User: The target is a DUF5069 domain-containing protein from Verrucomicrobiota, possibly just one domain of it, and the binder is a nanobody.

Target: MTHPCSPFDALGGLIYFPRMLDKIRLKQRGELAESYLPLLGKGFDGRLCGYLGISYGEVVEKVEAGATDDEILDWTRSEGVPLNETHVLIWNGFSVKRGWDDDGTPVLDGFKKELGIEDRDDVRSFLDYIEVEEGRRP

Starting design: QVQLQESGGGLVQAGGSLRLSCAASGSLLSWYVMGWYRQAPGKQRELVAVIDNGDADYADSVKGRFTISRDNAKNTVYLQMDSLRPEDTAVYYCNAFAFFIDSKQYWGQGTQVTVSS

In silico complex, binder last:
């Protein structure tokens, strides 16, 4: 089973960014499950692009033209909203805490119950859950 | 786990309108990408519309005629279908796709829409 790379992977210090790009590449290679096609550009894809001040469609064009992660990062820095280290900390802090002590916690608890891991105290966020479900965390 | 119940289907004359509703229970829709799919007899299920945080996309065949919307306070998603055509006849399914999680997709039971000429 092919999963996108970890949402904790970072590009330009921003977590999730490599996972967004990897999903586009998986689709281009025909390796992304068809049920995920409507999700592309939604969820955190859309939120990251909004935060960077860039268009998801333009990211897709660059990836499909063969741009590397570093080339896409350079492009976002020249065309998007300039981000400093504080902006990166805010994105990362926001992202890693979704599902932890917020209105998403009951949703996360439901997912943990479905996976049989409701006793896991180290799974506190949706990103933690993804790591366990995708097998990167035991 | 979210449970989805569609309503609002029925028989309508070509050119008419219907509004489908998808009520969710057991989970908050704000943590899902919501969609409507349809399946005509003998055809594969196809995407009609999808919405996340007010950002909506539509299949070309329904663009300009159908509108997806959500009311988070009612935990409900809608599909307003205008200018209906006989080719819109299908079972319409509500779909919830968990925000980050590839394995968490939920389907309603479907509601029949029949457009007579």
């Amino acid at each position: 089973m092919t999963h996108p790379c970890s949402p904790f992977d970072a590009l330009g210090g921003l977590i999730y960014f490599p996972r967004m790009l990897d999903k586009i590449r998986l689709k281009q290679r025909g390796e992304l499950a068809e049920s995920y096609l409507p999700l592309l550009g939604k969820g955190f894809d859309g939120r990251l692009c909004g935060y960077l001040g860039i268009s998801y469609g333009e990211v897709v064009e660059k990836v499909e033209a063969g741009a590397t992660d570093d080339e896409i990062l350079d492009w976002t820095r020249s065309e998007g909203v300039p981000l400093n280290e504080t902006h990166v900390l805010i994105w990362n802090g926001f992202s890693v805490k979704r599902g932890w002590d917020d209105d998403g916690t009951p949703v996360l608890d439901g997912f943990k119950k479905e996976l049989g891991i409701e006793d896991r105290d180290d799974v506190r966020s949706f990103l933690d859950y993804i790591e366990v479900e995708e097998g990167r965390r035991p | 786990q979210v449970q989805l119940q569609e309503s609002g289907g029925g028989l309508v004359q070509a050119g008419g309108s219907l509004r489908l509703s998808c009520a969710a229970s057991g989970s908050l829709l704000s943590w899902y990408v919501m969609g409507w799919y349809r399946q005509a007899p003998g055809k594969q299920r196809e995407l009609v519309a999808v919405i996340d945080n007010g950002d909506a996309d539509y299949a070309d065949s329904v663009k300009g005629r159908f509108t997806i919307s959500r009311d988070n306070a009612k935990n409900t998603v809608y599909l307003q279908m205008d200018s209906l055509r006989p080719e819109d006849t299908a079972v319409y399914y509500c779909n919830a796709f968990a925000f980050f999680i590839d394995s968490k997709q939920y389907w309603g039971q479907g509601t029949q829409v029949t457009v007579s000429s």

How does the nanobody sit?

Model: It lies against a largely helical surface. Its CDR1 reaches the target's Arg98, Val107 and Phe111, while CDR2 pairs aspartates with target Lys42 and Arg47. CDR3 meets the target's aromatic Phe44, Phe111, Phe126 and Tyr129. Numbering is sequential along each chain, not by an antibody scheme. All structures and binding effects here are computed, not measured.

User: Take phenylalanine in place of the binder's Trp31 and valine in place of Ile101. Trp31 lies against target Arg98, Asp102, Asp103, Gly104, Val107 and Phe126, hydrogen-bonding to Asp103; Ile101 touches target Phe111 and Tyr129. Is affinity gained or lost?

Model: Likely neither; predicted affinity holds, so the starting design stays. Phe31 gives up target Asp102 and the hydrogen bond, but both smaller residues keep their other contacts, which apparently suffices.

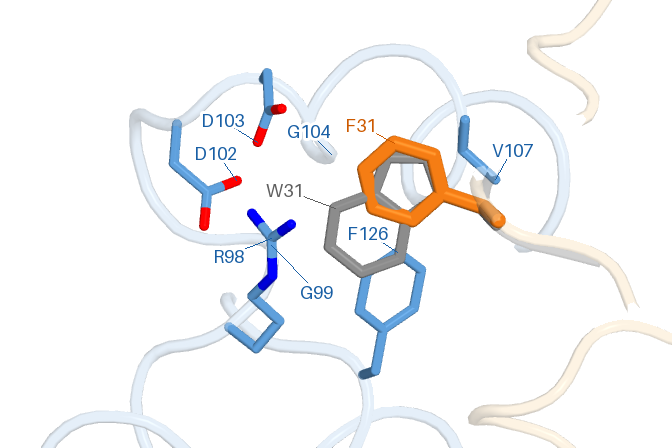
Phenylalanine in place of Trp31 near target Arg98, Val107 and Phe126, with the old side chain gray, the new one orange and target residues blue. In every panel, a dashed line is a polar contact in that particular model; a bond that most other predictions lack is treated as absent in the text.

User: Does asparagine in place of that same Trp31 improve, impair or maintain binding?

Model: It likely impairs it, by prediction. Asn31 hydrogen-bonds to target Arg98 and the Asp103 backbone but leaves Gly104 and Phe126. Polar bonds seem a poor substitute for a broad ring.

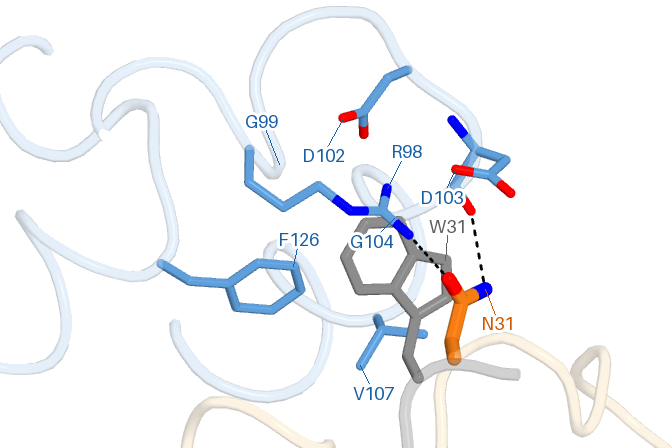
Asparagine in place of Trp31, near target Arg98, Asp103 and Val107.

User: In CDR2, Asn53 only grazes target Arg47. Does lysine in its place damage binding?

Model: It doesn't; predicted binding is stable. Lys53 rests against that arginine, and the added contact may offset the repulsion between like charges.

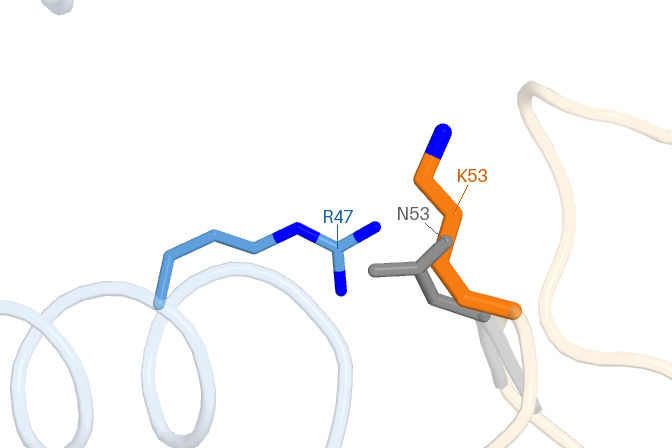
Lysine in place of Asn53, beside target Arg47.

User: CDR3's Phe97 touches target Ser35 and Leu39. Does valine in its place make a better binder?

Model: No, they're predicted to be on par. Val97 meets target Pro38 and Leu39, suggesting that this nonpolar patch doesn't need an aromatic partner.

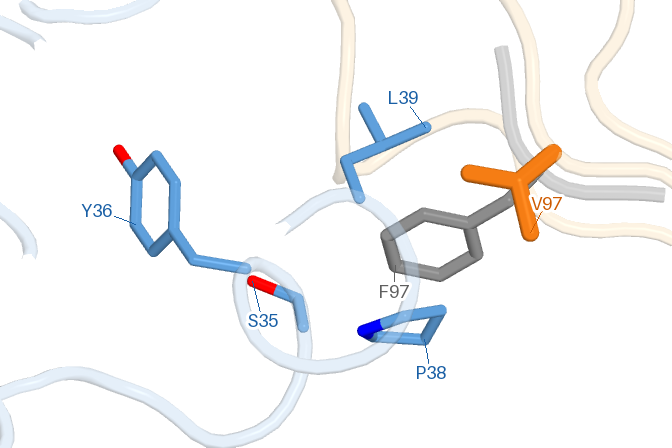
Valine in place of Phe97, near target Ser35, Pro38 and Leu39.

User: Consider glutamine in place of Phe99, which contacts target Gly43 and Arg47, plus tyrosine in place of Ile101, beside target Phe111 and Tyr129. Does affinity rise or fall?

Model: It is predicted to fall sharply. Gln99 retains only a hydrogen bond to target Arg47, while Tyr101 keeps its neighbors and bonds to target Glu133. Lost ring packing or crowding could be responsible; the pair doesn't distinguish them.

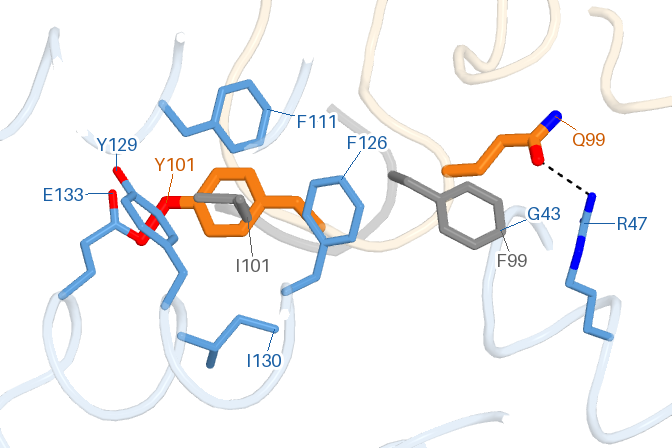
Tyrosine in place of Ile101 and glutamine in place of Phe99, near target Arg47, Phe111 and Glu133.

User: What about glutamate in place of Trp31, over target Val107 and Phe126, with tryptophan in place of Phe100, which touches target Phe44, Phe126, Leu127 and Ile130?

Model: The predictions show binding severely impaired. Glu31 forms a salt bridge with target Arg98 but sits near the like-charged Asp103. Trp100 trades target Leu127 and Ile130 for Phe94 and Arg98. Losing the ring at 31 may hurt again, though neither mutation is isolated.

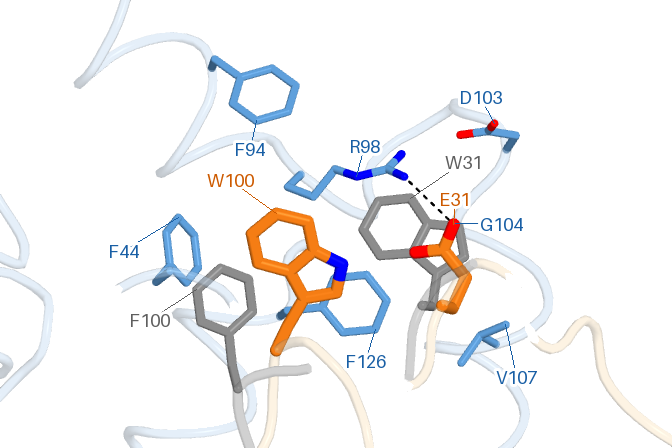
Glutamate in place of Trp31 and tryptophan in place of Phe100, near target Phe44, Arg98 and Asp103.

User: The binder's Asp102 touches target Tyr36 and lies near Glu134. Does glutamate in its place do damage?

Model: No, modelled binding is steady. The longer side chain forms salt bridges with target Arg19 and Lys23 but remains near Glu134. Exposed salt bridges often add little, which may apply here.

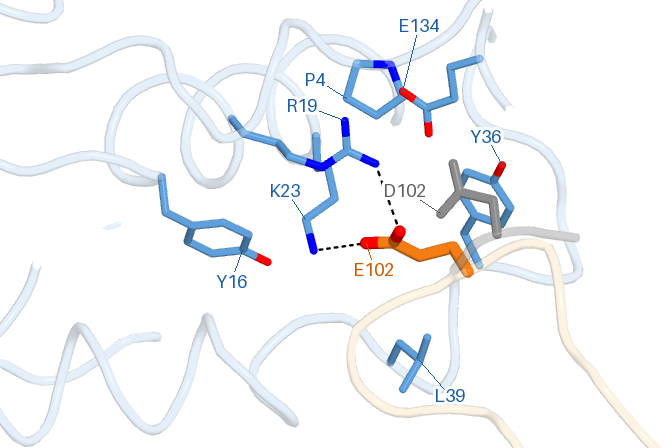
Glutamate in place of Asp102, near target Arg19, Lys23 and Glu134.

User: Is the binder better with tyrosine in place of Trp31, whose ring spans target Arg98 to Phe126?

Model: No, it's predicted to be level with the starting design, which remains the best design so far. Tyr31 covers similar ground and hydrogen-bonds to target Arg98, Asp103 and the Gly104 backbone. The ring probably matters more than those bonds.

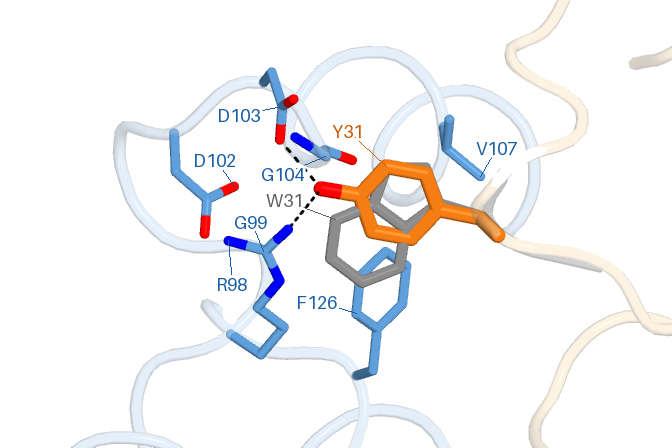
Tyrosine in place of Trp31, near target Arg98, Asp103 and Gly104.

User: The binder's Asp52 touches target Lys42, hydrogen-bonds to the Gly43 backbone and pairs with Arg47. Does threonine in its place, with methionine in place of Phe100 beside target Phe44 and Phe126, gain or lose affinity?

Model: The mutant is expected to lose a great deal. Thr52 keeps only target Lys42, while Met100 gains target Arg98 but loses Ile130. Either the missing polar bonds or the missing ring could explain it.

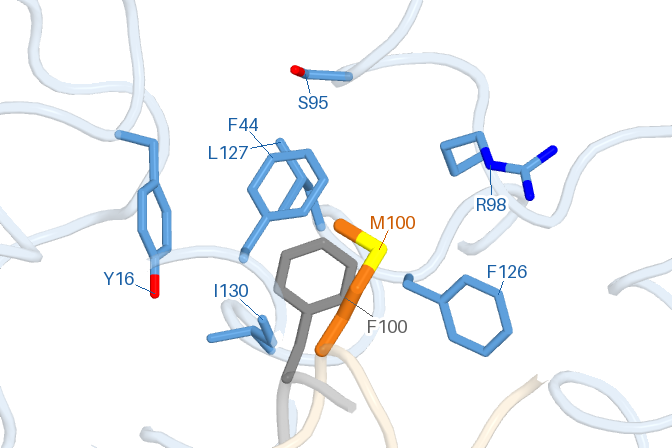
Methionine in place of Phe100, near target Phe44, Arg98 and Phe126.

User: CDR1's Val33 sits against target Leu39 and Lys42. How does tyrosine in its place affect binding?

Model: It likely impairs predicted binding badly. Tyr33 keeps both contacts and hydrogen-bonds to the target's Gly43 backbone, but binder Leu28, Trp31 and Asp52 each lose an interaction. The bulky ring probably displaces the loops.

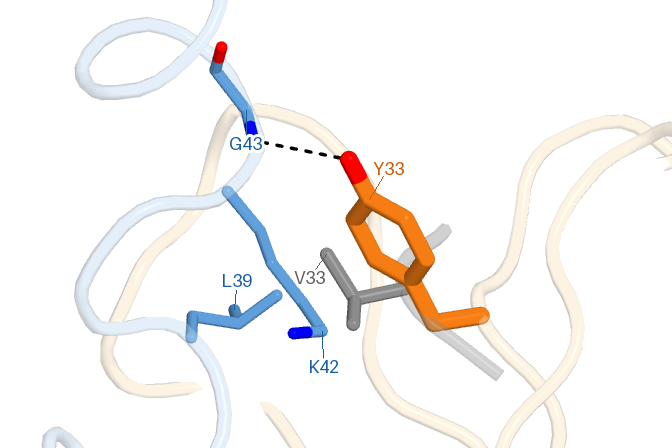
Tyrosine in place of Val33, near target Leu39, Lys42 and Gly43.

User: Take phenylalanine in place of Trp31 and tyrosine in place of Phe100, where both old rings touch target Phe126. Does that damage binding?

Model: It doesn't; predicted binding improves, making this the best design so far. Phe31 keeps most of tryptophan's contacts. Tyr100 leaves target Leu127 and Ile130, retains Phe44 and Phe126, and hydrogen-bonds to Arg47 and Arg98. Its hydroxyl plausibly suits this arginine-edged aromatic patch, although the mutation isn't tested alone.

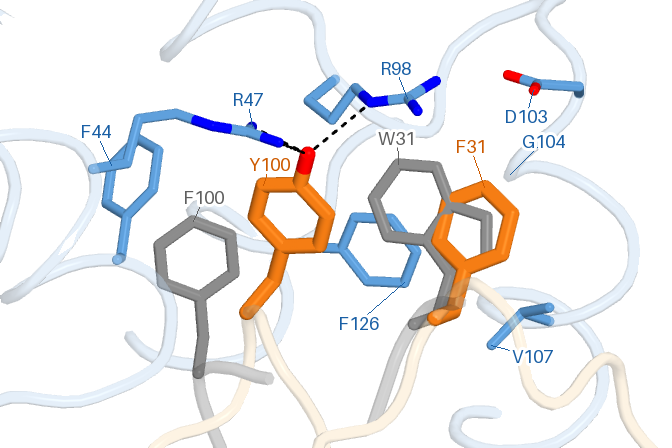
Phenylalanine in place of Trp31 and tyrosine in place of Phe100, near target Arg47, Arg98 and Phe126.

User: Building on that, is tyrosine in place of Phe31, which touches target Arg98, Asp103, Gly104, Val107 and Phe126, any better?

Model: No, they're computed to be on par, so Phe31 stays. Tyrosine adds the same hydrogen bonds as before, perhaps merely replacing bonds to water.

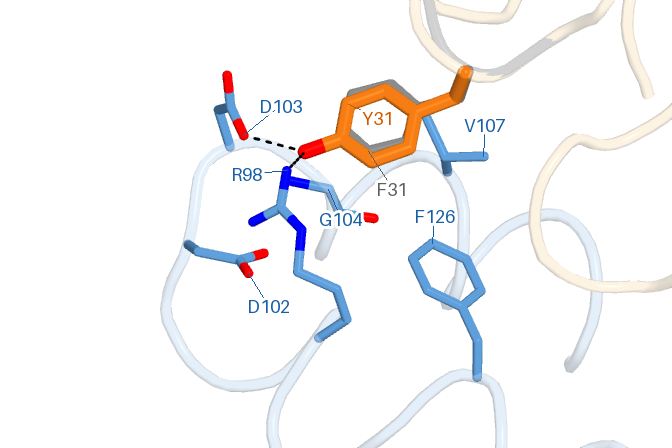
Tyrosine in place of Phe31, near target Arg98, Asp103 and Gly104.

User: The binder's Ile101 now touches target Phe111, Phe126, Tyr129 and Ile130. Does arginine in its place gain or lose affinity?

Model: It is predicted to lose affinity. Arg101 forms salt bridges with target Glu114 and Glu133 but leaves Phe126 and Ile130, and binder Tyr100 lets go of target Arg47. The site seems to prefer a compact nonpolar residue.

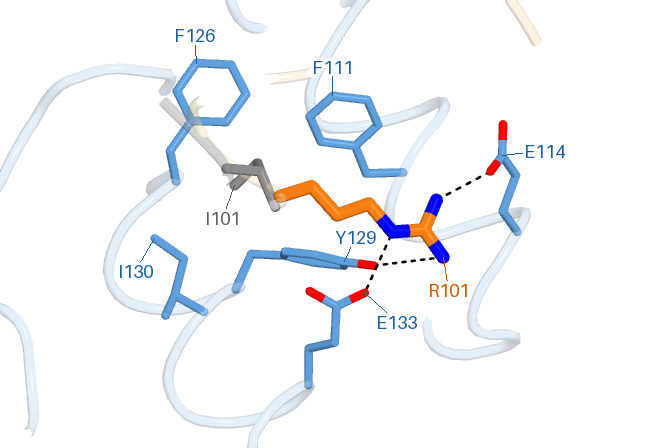
Arginine in place of Ile101, near target Phe111, Glu114 and Glu133.

User: The binder's Phe97 now rests on target Pro38 and Leu39. What does leucine in its place do?

Model: It likely improves predicted binding, and joins Phe31 and Tyr100 in the best design so far. Leu97 touches the same residues, so its contacts don't explain the gain. It may let CDR3 settle, since binder Lys104 picks up target Phe111 and Tyr129.

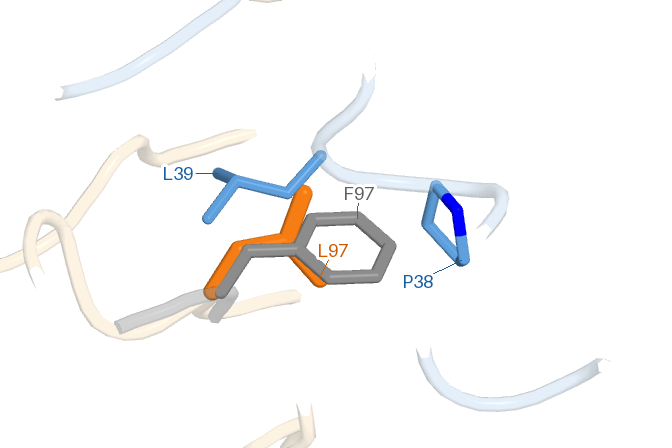
Leucine in place of Phe97, beside target Pro38 and Leu39.

User: The binder's Phe99 contacts target Gly43, Phe44 and Arg47, and its Asp102 now pairs with target Arg19 and Lys23. Do tyrosine in place of Phe99 and arginine in place of Asp102 damage binding?

Model: They do; predicted binding suffers heavily. Tyr99 keeps only target Gly43, losing a backbone hydrogen bond to Phe44. Arg102 touches target Ser35 and Tyr36, with no salt bridges. Both losses could contribute.

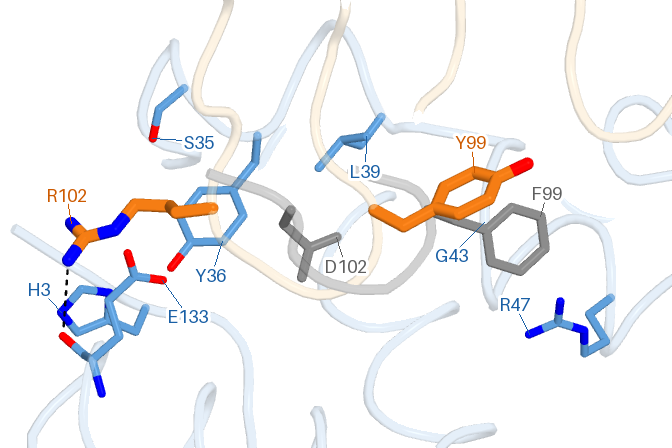
Arginine in place of Asp102 and tyrosine in place of Phe99, near target Ser35, Tyr36 and Gly43.

User: Is the binder better with aspartate in place of Ser27, which just brushes target Val107, and proline in place of Phe31, over target Val107 and Phe126?

Model: No, it's predicted to be far poorer. No reliable binding arrangement emerges, so the new contacts are unknown. Proline removes the aromatic ring and might distort CDR1, but aspartate's share is unclear.

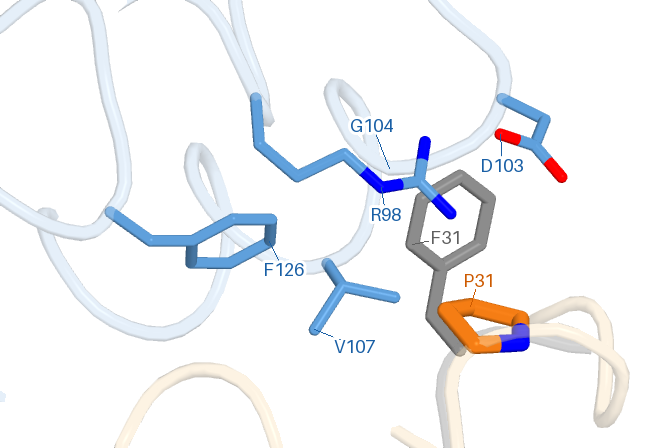
Proline in place of Phe31, with target Arg98, Val107 and Phe126.

User: The binder's Asp52 still touches target Lys42 and bonds to the Gly43 backbone. Does histidine in its place raise or lower affinity?

Model: Expected affinity drops steeply. His52 makes no lasting contact, and binder Phe31 and Phe99 also lose interactions. A small acid probably fits beside the target's lysine better than this ring.

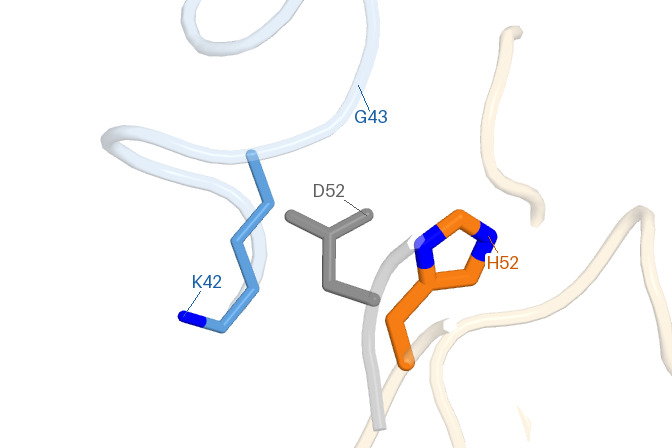
Histidine in place of Asp52, near target Lys42 and Gly43.

User: What about methionine in place of Tyr32, which leans on target Phe111, plus valine in place of Gln105, which scarcely reaches target Pro38?

Model: Modelled binding is greatly impaired. Met32 hardly meets target Phe111, while Val105 gains target Pro38 and Leu39, and binder Val33 loses Leu39. Lost aromatic packing or competition for Leu39 may be responsible.

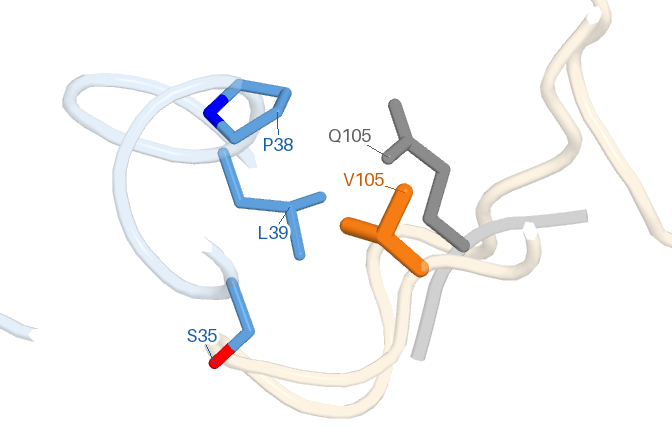
Valine in place of Gln105, near target Ser35, Pro38 and Leu39.

User: Which design is best overall?

Model: The one with phenylalanine in place of Trp31, leucine in place of Phe97 and tyrosine in place of Phe100. It is predicted to bind far better than the start, with a confidently modelled interface.

Final design: QVQLQESGGGLVQAGGSLRLSCAASGSLLSFYVMGWYRQAPGKQRELVAVIDNGDADYADSVKGRFTISRDNAKNTVYLQMDSLRPEDTAVYYCNALAFYIDSKQYWGQGTQVTVSS

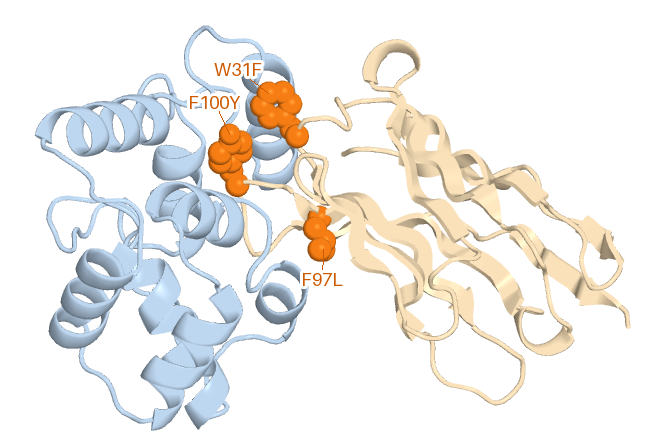
The final complex, with the target pale blue, the binder pale orange and the side chains that differ from the start as orange spheres.

User: What does this target want from a binder?

Model: The predictions favor an aromatic ring at binder position 31, over target Val107 and Phe126, and tyrosine at 100, reaching target Arg47 and Arg98. They favor leucine at 97 against target Pro38 and Leu39, compact nonpolar residues at 33 and 101, and aspartate at 52 beside target Lys42. Keeping binder Tyr32, Phe99 and an acid at 102 looks prudent, though the evidence against replacing them comes from paired mutations.

They disfavor a small polar residue at 31, bulk at 33, histidine at 52 and arginine at 101. Extra hydrogen bonds or salt bridges seldom help predicted binding here, especially when they cost nonpolar packing.